# Designing a minibinder for a WXG100 family protein

The target is a WXG100 family type VII secretion target from Saccharopolyspora.

Target sequence: MTAANPPFPEEQATKIIEYAEKTGQDVIVRMVNEVRDWLGHPEAVLGIARLWSPAAKAELLQADETVTNARTAIAASWTGSASEAYIAYLDHVTKVMQDTADLFDRFSKKLLDMRDHITEAYKIAIGLIGNTAAEVISLTGGLIARIHETIFDVADEVLQALANFVRQMTSTAERVVQVMADFRRSGVEIAQVAADLKIPEPLPAAAAEPSDWKVRPK

Starting binder: MKSQVDDLVDFFEVFKMSGKFSERLMKLLDYLIEQLGKPPPDGDGSEEIDELIERLKRLRKFFEKIRDAR

Predicted structure:
């Protein structure tokens, strides 16, 4: 059983937003609201990763076995240059299918790695929200008006806590940006390898002429 | 002022990239299906070629499913 991701800390986030608005820190409001969306649809990403491997890979391996069966049947029944050209074509097909199967595993792994790294960053981010909320509540006794009251005068300490939050959250958000950039780069590389697969040349004319096929004697 | 958080890429890029990969693979499969069907050798071996073509069509349909996943 996979442990569920921790829920977004709505109460603590609301508190930080209140303090951010009171102190004019609109960037914090945007940061906190964006963290809510970092995980997106983690079950959908897992579903797509499983569709590539093992599901699509299993279908590909079944097709590859069928190529082997066809090769064997044709070699047993036919002889001559036409059947030899067709068999060479089938050998090309199985090579392309095997190279393609490796891409399925690579793409599935990249999806799972991306999800795992973003999940790690999300956990850090909600911890920062919780810790900062606790800090500003402690500084003000939970009374936001104390930020500007002369007798309590905690404005500098609250501003410092919020500045530390911005710094740490910016560093964490940069990790998410980098994870997505790495995923895009990996996806482009995988798509380019797929586009550059050695697609077999058209079937030679000799293999395309039924009259050029010779039944194997016996 | 722009926040770096506001510029973060959402997970919709996952679906786009998976879809592009699936479309590329569907084109490869269409090509193979066409080429393997050109010499319909009557007799031994033709059933295995027909089965291979049906497997490639099934795999193509599987990539359609992946392309359309959200």
């Amino acid at each position: 059983m996979t442990a569920a991701n921790p829920p977004f800390p709505e109460e603590q986030a609301t508190k930080i937003i209140e303090y951010a608005e009171k102190t004019g820190q609109d960037v914090i409001v945007r940061m906190v609201n964006e963290v809510r969306d970092w995980l997106g649809h983690p079950e959908a990403v897992l579903g797509i990763a499983r569709l590539w491997s093992p599901a699509a890979k299993a279908e590909l391996l079944q097709a590859d076995e069928t190529v082997t069966n066809a090769r064997t049947a044709i070699a047993a029944s036919w002889t001559g240059s036409a059947s030899e050209a067709y068999i060479a074509y089938l050998d090309h097909v199985t090579k392309v299918m095997q190279d393609t199967a490796d891409l399925f595993d690579r793409f599935s792994k990249k999806l799972l790695d991306m999800r795992d790294h973003i999940t790690e960053a999300y956990k850090i981010a909600i911890g920062l929200i919780g810790n900062t909320a606790a800090e500003v509540i402690s500084l003000t006794g939970g009374l936001i008006a104390r930020i500007h009251e002369t007798i309590f005068d905690v404005a500098d300490e609250v501003l410092q806590a919020l500045a530390n939050f911005v710094r740490q959250m910016t560093s964490t958000a940069e990790r998410v940006v980098q994870v997505m950039a790495d995923f895009r780069r990996s996806g482009v590389e995988i798509a380019q390898v797929a586009a550059d697969l050695k697609i077999p040349e058209p079937l030679p004319a000799a293999a395309a002429e039924p009259s050029d096929w010779k039944v194997r004697p016996k | 002022m722009k926040s770096q958080v506001d510029d973060l890429v959402d997970f919709f890029e996952v679906f786009k990239m998976s879809g592009k990969f699936s479309e590329r693979l569907m084109k490869l499969l269409d090509y193979l299906i066409e080429q393997l069907g050109k010499p319909p050798p009557d007799g031994d071996g033709s059933e295995e070629i027909d089965e291979l073509i049906e497997r490639l069509k099934r795999l193509r349909k599987f990539f359609e499913k992946i392309r359309d996943a959200r």

All structures and outcomes here are computed predictions, not measurements.

## Round 1: Glu13Ser, Leu36Asn

Problem: Binder Glu13 grazes the target, while Leu36 meets target Tyr89 and hydrogen-bonds through its backbone to Tyr86. How do serine and asparagine compare?

Solution: The variant scores below the starting design, which remains the parent, the best design so far. Ser13 has no lasting contact, and Asn36 keeps target Tyr89 but loses the bond. Asparagine may suit this aromatic patch poorly.

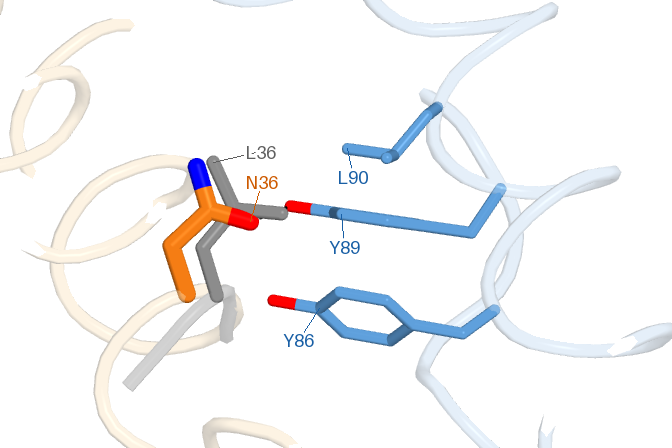
Leu36Asn, old side chain gray and new orange, with target Tyr86, Tyr89 and Leu90 in blue. The close-ups each come from a single predicted structure, whose polar contacts are dashed; the text goes by what most predictions agree on, which may be fewer bonds.

## Round 2: Leu8Ser, Asp44Gln

Problem: Binder Leu8 rests against target Trp38 and Val176; Asp44, in a binder loop, hydrogen-bonds to target Ser77 and Trp78. What do these substitutions do?

Solution: The pair scores above the parent and is carried forward. Ser8 only skims the target, but binder Val9 takes over at target Trp38, perhaps compensating. Gln44 keeps just the backbone bond to target Trp78. These contacts do not explain the gain.

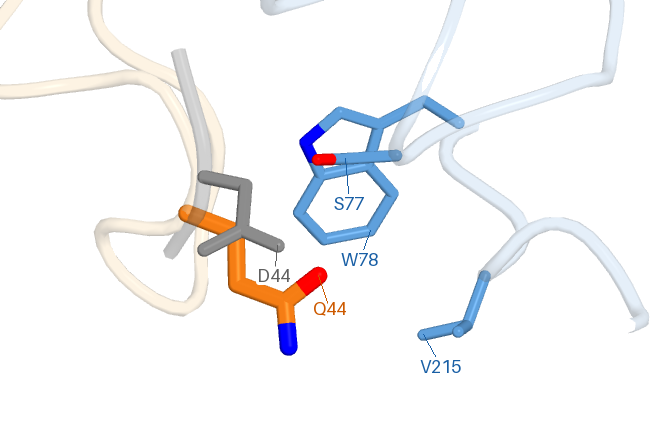
Asp44Gln beside target Ser77 and Trp78.

## Round 3: Arg55Lys, Leu59Tyr

Problem: In the binder's third helix, Arg55 hydrogen-bonds to target Gln62, and Leu59 meets target Glu59 and Leu60. How do lysine and tyrosine fare?

Solution: They score below the parent. Lys55 loses the bond, while Tyr59 adds target Phe104. A larger, more polar ring may fit badly there, though neither substitution is isolated.

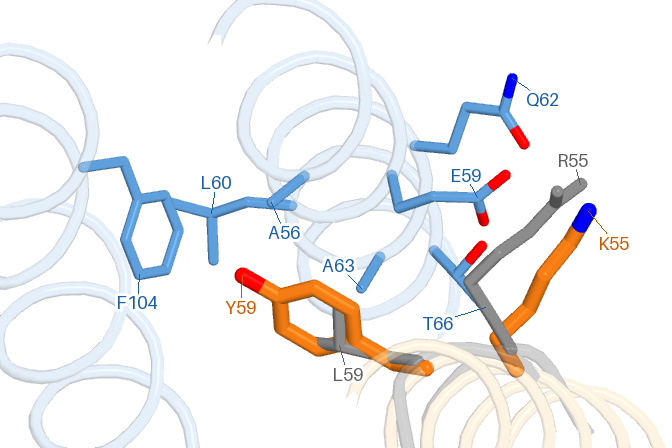
Arg55Lys and Leu59Tyr with target Glu59, Leu60, Gln62 and Phe104.

## Round 4: Gln4Asp, Phe21Leu, Arg24His, Pro41Lys

Problem: Binder Phe21 nestles among target Trp52, Phe107 and other hydrophobic residues. Gln4 grazes target Val177, Arg24 meets target Ala194, and Pro41 meets target Trp78, Pro210 and Trp213. What follows from replacing all four?

Solution: The result is about level, so the parent stays. Leu21 retains only target Trp52 and Phe107, Lys41 disengages, and Asp4 remains peripheral. A hydrogen bond from His24 to the target's Ala194 backbone may offset the losses.

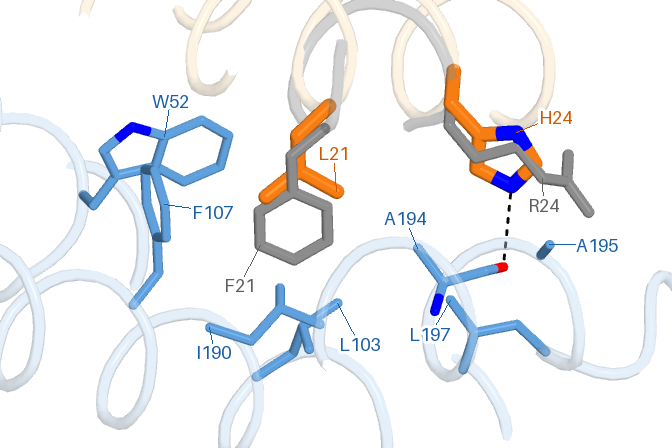
Phe21Leu and Arg24His near target Trp52, Phe107 and Ala194.

## Round 5: Phe15Val, Met17Lys, Pro41Ser, Phe62Ser

Problem: Binder Phe15 covers target Ala44 and Ile48. Met17, Pro41 and Phe62 contact patches around target Phe183, Trp78 and Ala56, respectively. Where does this combination land?

Solution: It scores below the parent. Val15 and Ser62 cover less, and Lys17 and Ser41 make no stable contact. Replacing methionine with a charged residue beside target phenylalanines is one plausible cost.

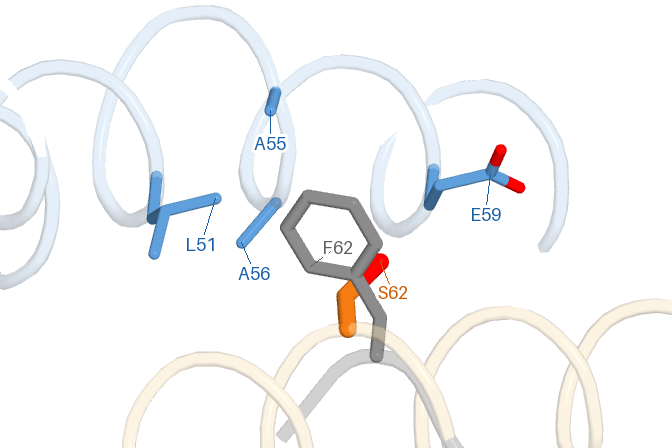
Phe62Ser with target Leu51, Ala55, Ala56 and Glu59.

## Round 6: Gly43Ser, Gln44Glu, Phe62Ala, Phe63Leu

Problem: Binder Gly43 is free of the target, and Gln44 meets target Ser77 and Trp78. Phe62 lies around target Ala56, and Phe63 against target Trp52 and Phe104. What happens when the loop changes and both rings go?

Solution: Scoring above the parent, this design replaces it. Glu44 adds packing against target Trp78, while Ser43 stays free. Ala62 keeps only target Ala56, and Leu63 keeps both partners. Neither ring seems essential, but no single substitution can be credited.

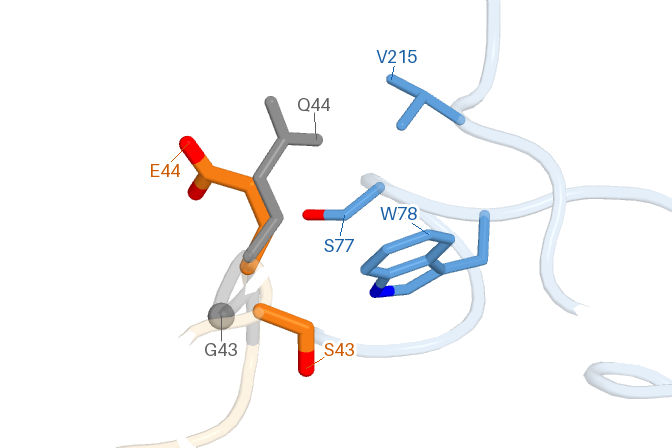
Gly43Ser and Gln44Glu near target Ser77 and Trp78.

## Round 7: Leu36Phe, Leu52Met

Problem: Binder Leu36 contacts target Tyr86 and Tyr89; Leu52 contacts target Thr66 and Val67. Do other hydrophobic side chains make a difference?

Solution: Hardly: the variant roughly ties, and the parent stays. Both new residues reach target Leu90, but Phe36 loses the backbone bond to target Tyr86, possibly cancelling the extra packing.

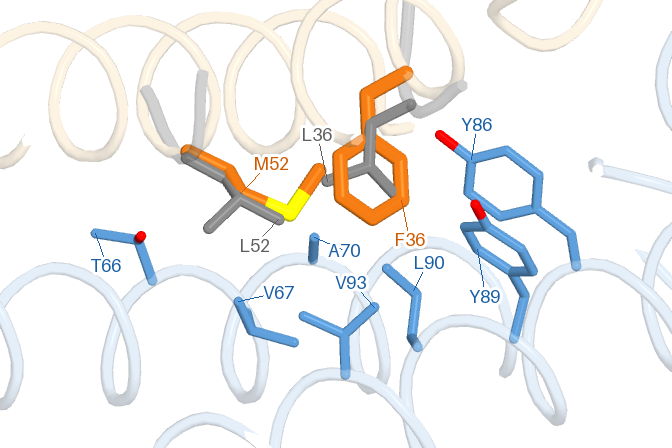
Leu36Phe and Leu52Met around target Val67, Tyr86 and Leu90.

## Round 8: Leu36Trp, Ile49Tyr

Problem: Binder Leu36 and Ile49 both contact target Tyr86, and Ile49 also meets target Ile74. What do large aromatics do here?

Solution: Together they score below the parent. Trp36 hydrogen-bonds to target Tyr86 and reaches Leu90 and Val93, but Tyr49 loses target Ile74. The rings may be too bulky for this shared site.

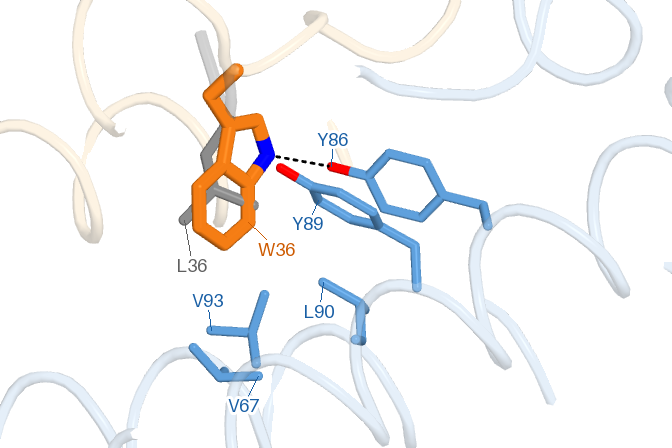
Leu36Trp with target Tyr86, Tyr89, Leu90 and Val93.

## Round 9: Asp6His, Ser8Tyr, Val14Lys, Arg58Lys

Problem: Binder Asp6 sits near the like-charged target Glu34, Ser8 meets target Val177, Val14 meets target Met114 and Phe183, and Arg58 grazes target Glu59. How does this set compare?

Solution: It scores far below the parent. Lys14 loses its hydrophobic partners, and nearby binder Phe11 shifts contacts. Tyr8 meets target Met180, while His6 and Lys58 make only glancing contact. A charge at valine's nonpolar site is the likeliest cause.

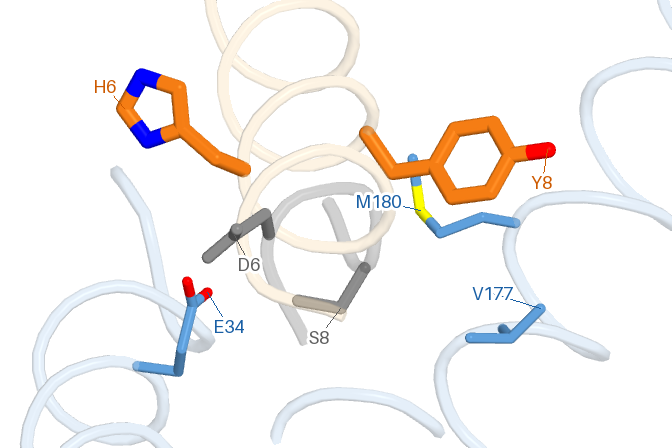
Asp6His and Ser8Tyr near target Glu34, Val177 and Met180, with the old binder overlaid on the new pose.

## Round 10: Tyr31Leu, Glu48Gln, Glu51Ala, Leu52Gln

Problem: Binder Tyr31 hydrogen-bonds to the target backbone at Pro200 and Glu201. Binder Glu48, Glu51 and Leu52 line the target helix from Thr66 to Ala73. What is the net effect of replacing them?

Solution: Little changes, and the parent is kept. Leu31 loses the bonds, Ala51 recedes, and Gln48 keeps its contacts. Compensation may come from Gln52 hydrogen-bonding to target Tyr86 and a salt bridge from binder Arg55 to target Glu59.

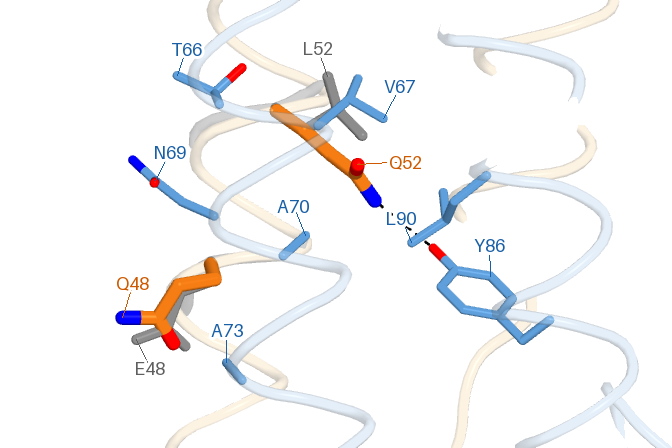
Glu48Gln and Leu52Gln with target Thr66, Ala70 and Tyr86.

## Round 11: Leu36Ile, Glu48Phe

Problem: Binder Leu36 meets target Tyr86 and Tyr89; Glu48 lies across target Asn69, Ala70 and Ala73. How do isoleucine and phenylalanine perform?

Solution: They score about even with the parent and are dropped. Ile36 keeps the backbone bond and adds target Val93. Phe48 covers the same residues as glutamate, suggesting a tolerant site.

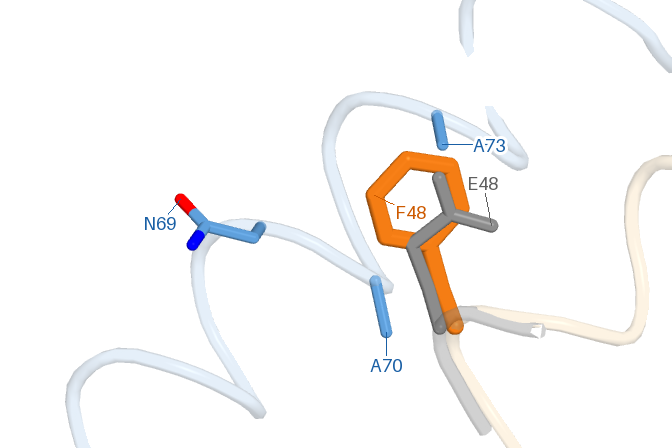
Glu48Phe beside target Asn69, Ala70 and Ala73.

## Round 12: Ser18Ala, Glu48Leu

Problem: Ser18, in the binder's second helix, hydrogen-bonds to target Trp52 and touches Phe107; Glu48 lies around target Ala70. What if both become nonpolar?

Solution: The design scores far below the parent. Ala18 loses the bond, and Leu48 loses target Ala73. Since binder position 48 accepts glutamine and phenylalanine in other combinations, the missing serine hydroxyl is the stronger suspect.

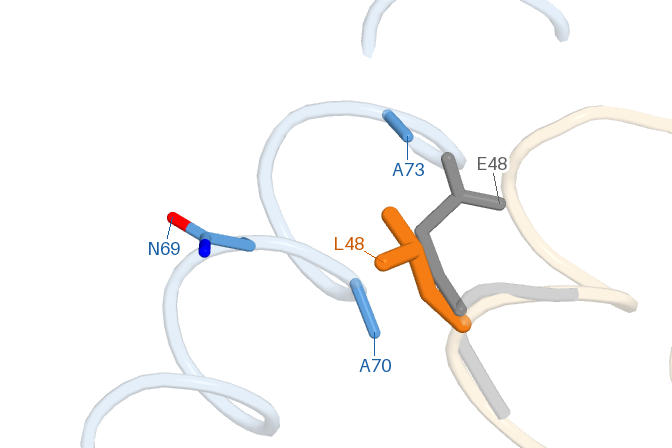
Glu48Leu beside target Asn69, Ala70 and Ala73.

## Round 13: Leu25Asn, Gln35Glu

Problem: Binder Leu25 touches target Trp52, Thr100 and Phe104; Gln35 meets target Tyr89 and Pro202 and hydrogen-bonds to the Leu203 backbone. How does added polarity fare?

Solution: This pair scores above the parent and is carried forward. Asn25 keeps only target Phe104, Glu35 preserves glutamine's contacts, and binder Phe11 and Phe21 exchange some partners. The contacts offer no clear explanation.

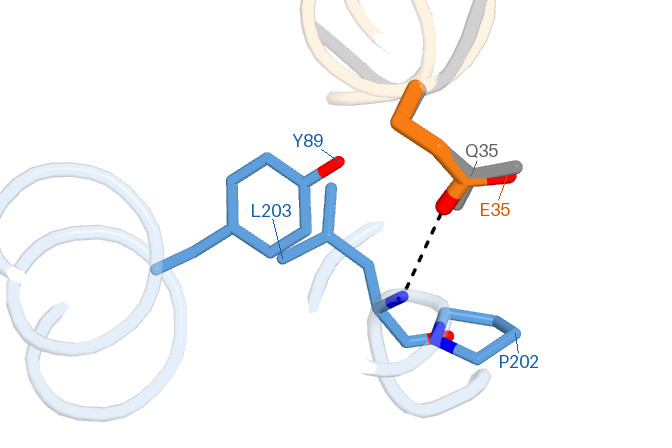
Gln35Glu with target Tyr89, Pro202 and Leu203.

## Round 14: Tyr31Glu, Arg58Lys

Problem: Binder Tyr31 hydrogen-bonds to the target's Pro200 backbone, and Arg58 now forms a salt bridge with target Glu59. What do glutamate and lysine bring?

Solution: A near tie leaves the parent in place. Both interactions disappear, so neither seems critical.

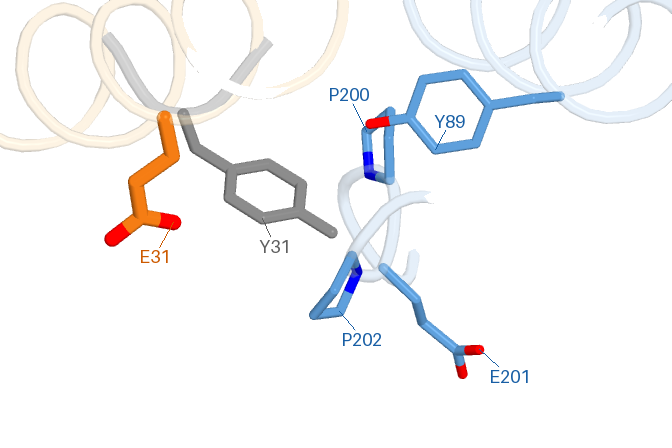
Tyr31Glu near target Tyr89, Pro200 and Glu201.

## Round 15: Leu52Gly, Arg55Ile

Problem: Binder Leu52 rests on target Thr66 and Val67, and Arg55 hydrogen-bonds to target Gln62. Where do glycine and isoleucine leave the design?

Solution: It scores about level with the parent, which stays. Gly52 makes only faint contact, and Ile55 touches target Gln62 without the bond. New packing by binder Phe21 and Leu28 may compensate.

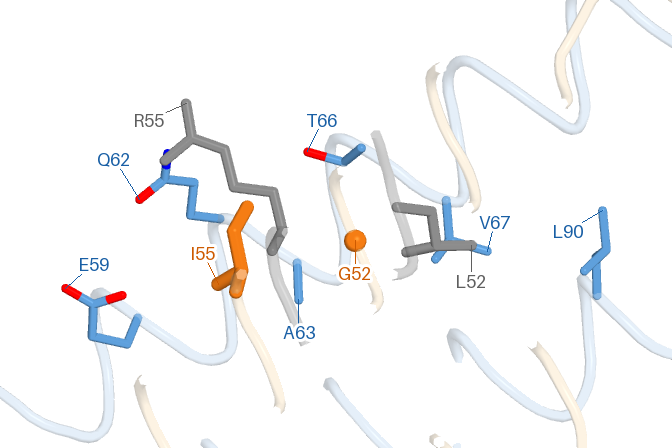
Leu52Gly and Arg55Ile with target Gln62, Ala63, Thr66 and Val67.

## Round 16: Met17Leu, Leu59Lys

Problem: Binder Met17 contacts target Phe183, Arg184 and Gly187; Leu59 contacts target Ala56, Glu59 and Leu60. What results from these substitutions?

Solution: The variant scores far below the parent. Leu17 loses target Gly187, and Lys59 trades target Ala56 for Phe104 without forming a salt bridge. A charge in this largely hydrophobic patch may be costly, as may losing methionine's reach.

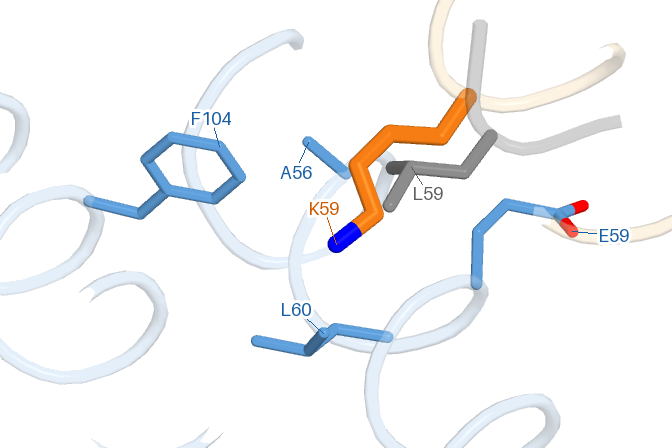
Leu59Lys with target Ala56, Glu59, Leu60 and Phe104.

## What this target wants

The best design comes from round 13 and scores far above the start, with a confidently predicted interface. It carries Leu8Ser, Leu25Asn, Gln35Glu, Gly43Ser, Asp44Glu, Phe62Ala and Phe63Leu.

Final binder: MKSQVDDSVDFFEVFKMSGKFSERNMKLLDYLIEELGKPPPDSEGSEEIDELIERLKRLRKALEKIRDAR

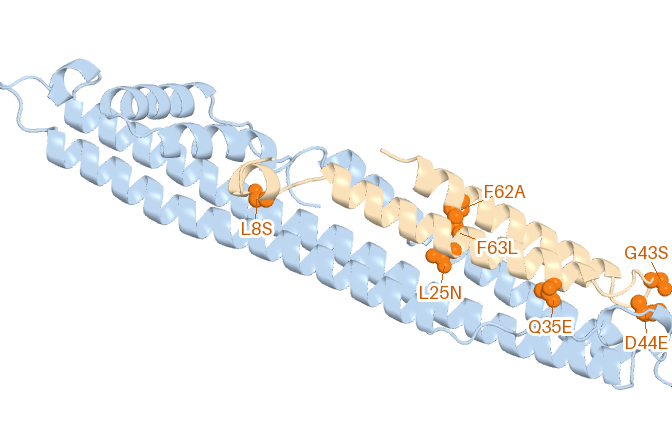
The final complex, target pale blue and binder pale orange, with side chains that differ from the start as orange spheres.

Because substitutions come in groups, individual preferences are inferences. The predictions favor binder Val14 and Met17 against target Phe183, Ser18 hydrogen-bonded to target Trp52, Ile49 against target Ile74, and Leu59 against target Leu60. They also favor a moderately sized hydrophobic residue at binder position 36, and accommodate glutamates at 35 and 44, where the binder hydrogen-bonds to target loops.

Binder positions 31, 48 and 52 appear tolerant, and 62 and 63 need no rings. For predicted binding, avoid lysine at 14, 17 or 59, losing the hydroxyl at 18, and pairing bulky aromatics at 36 and 49.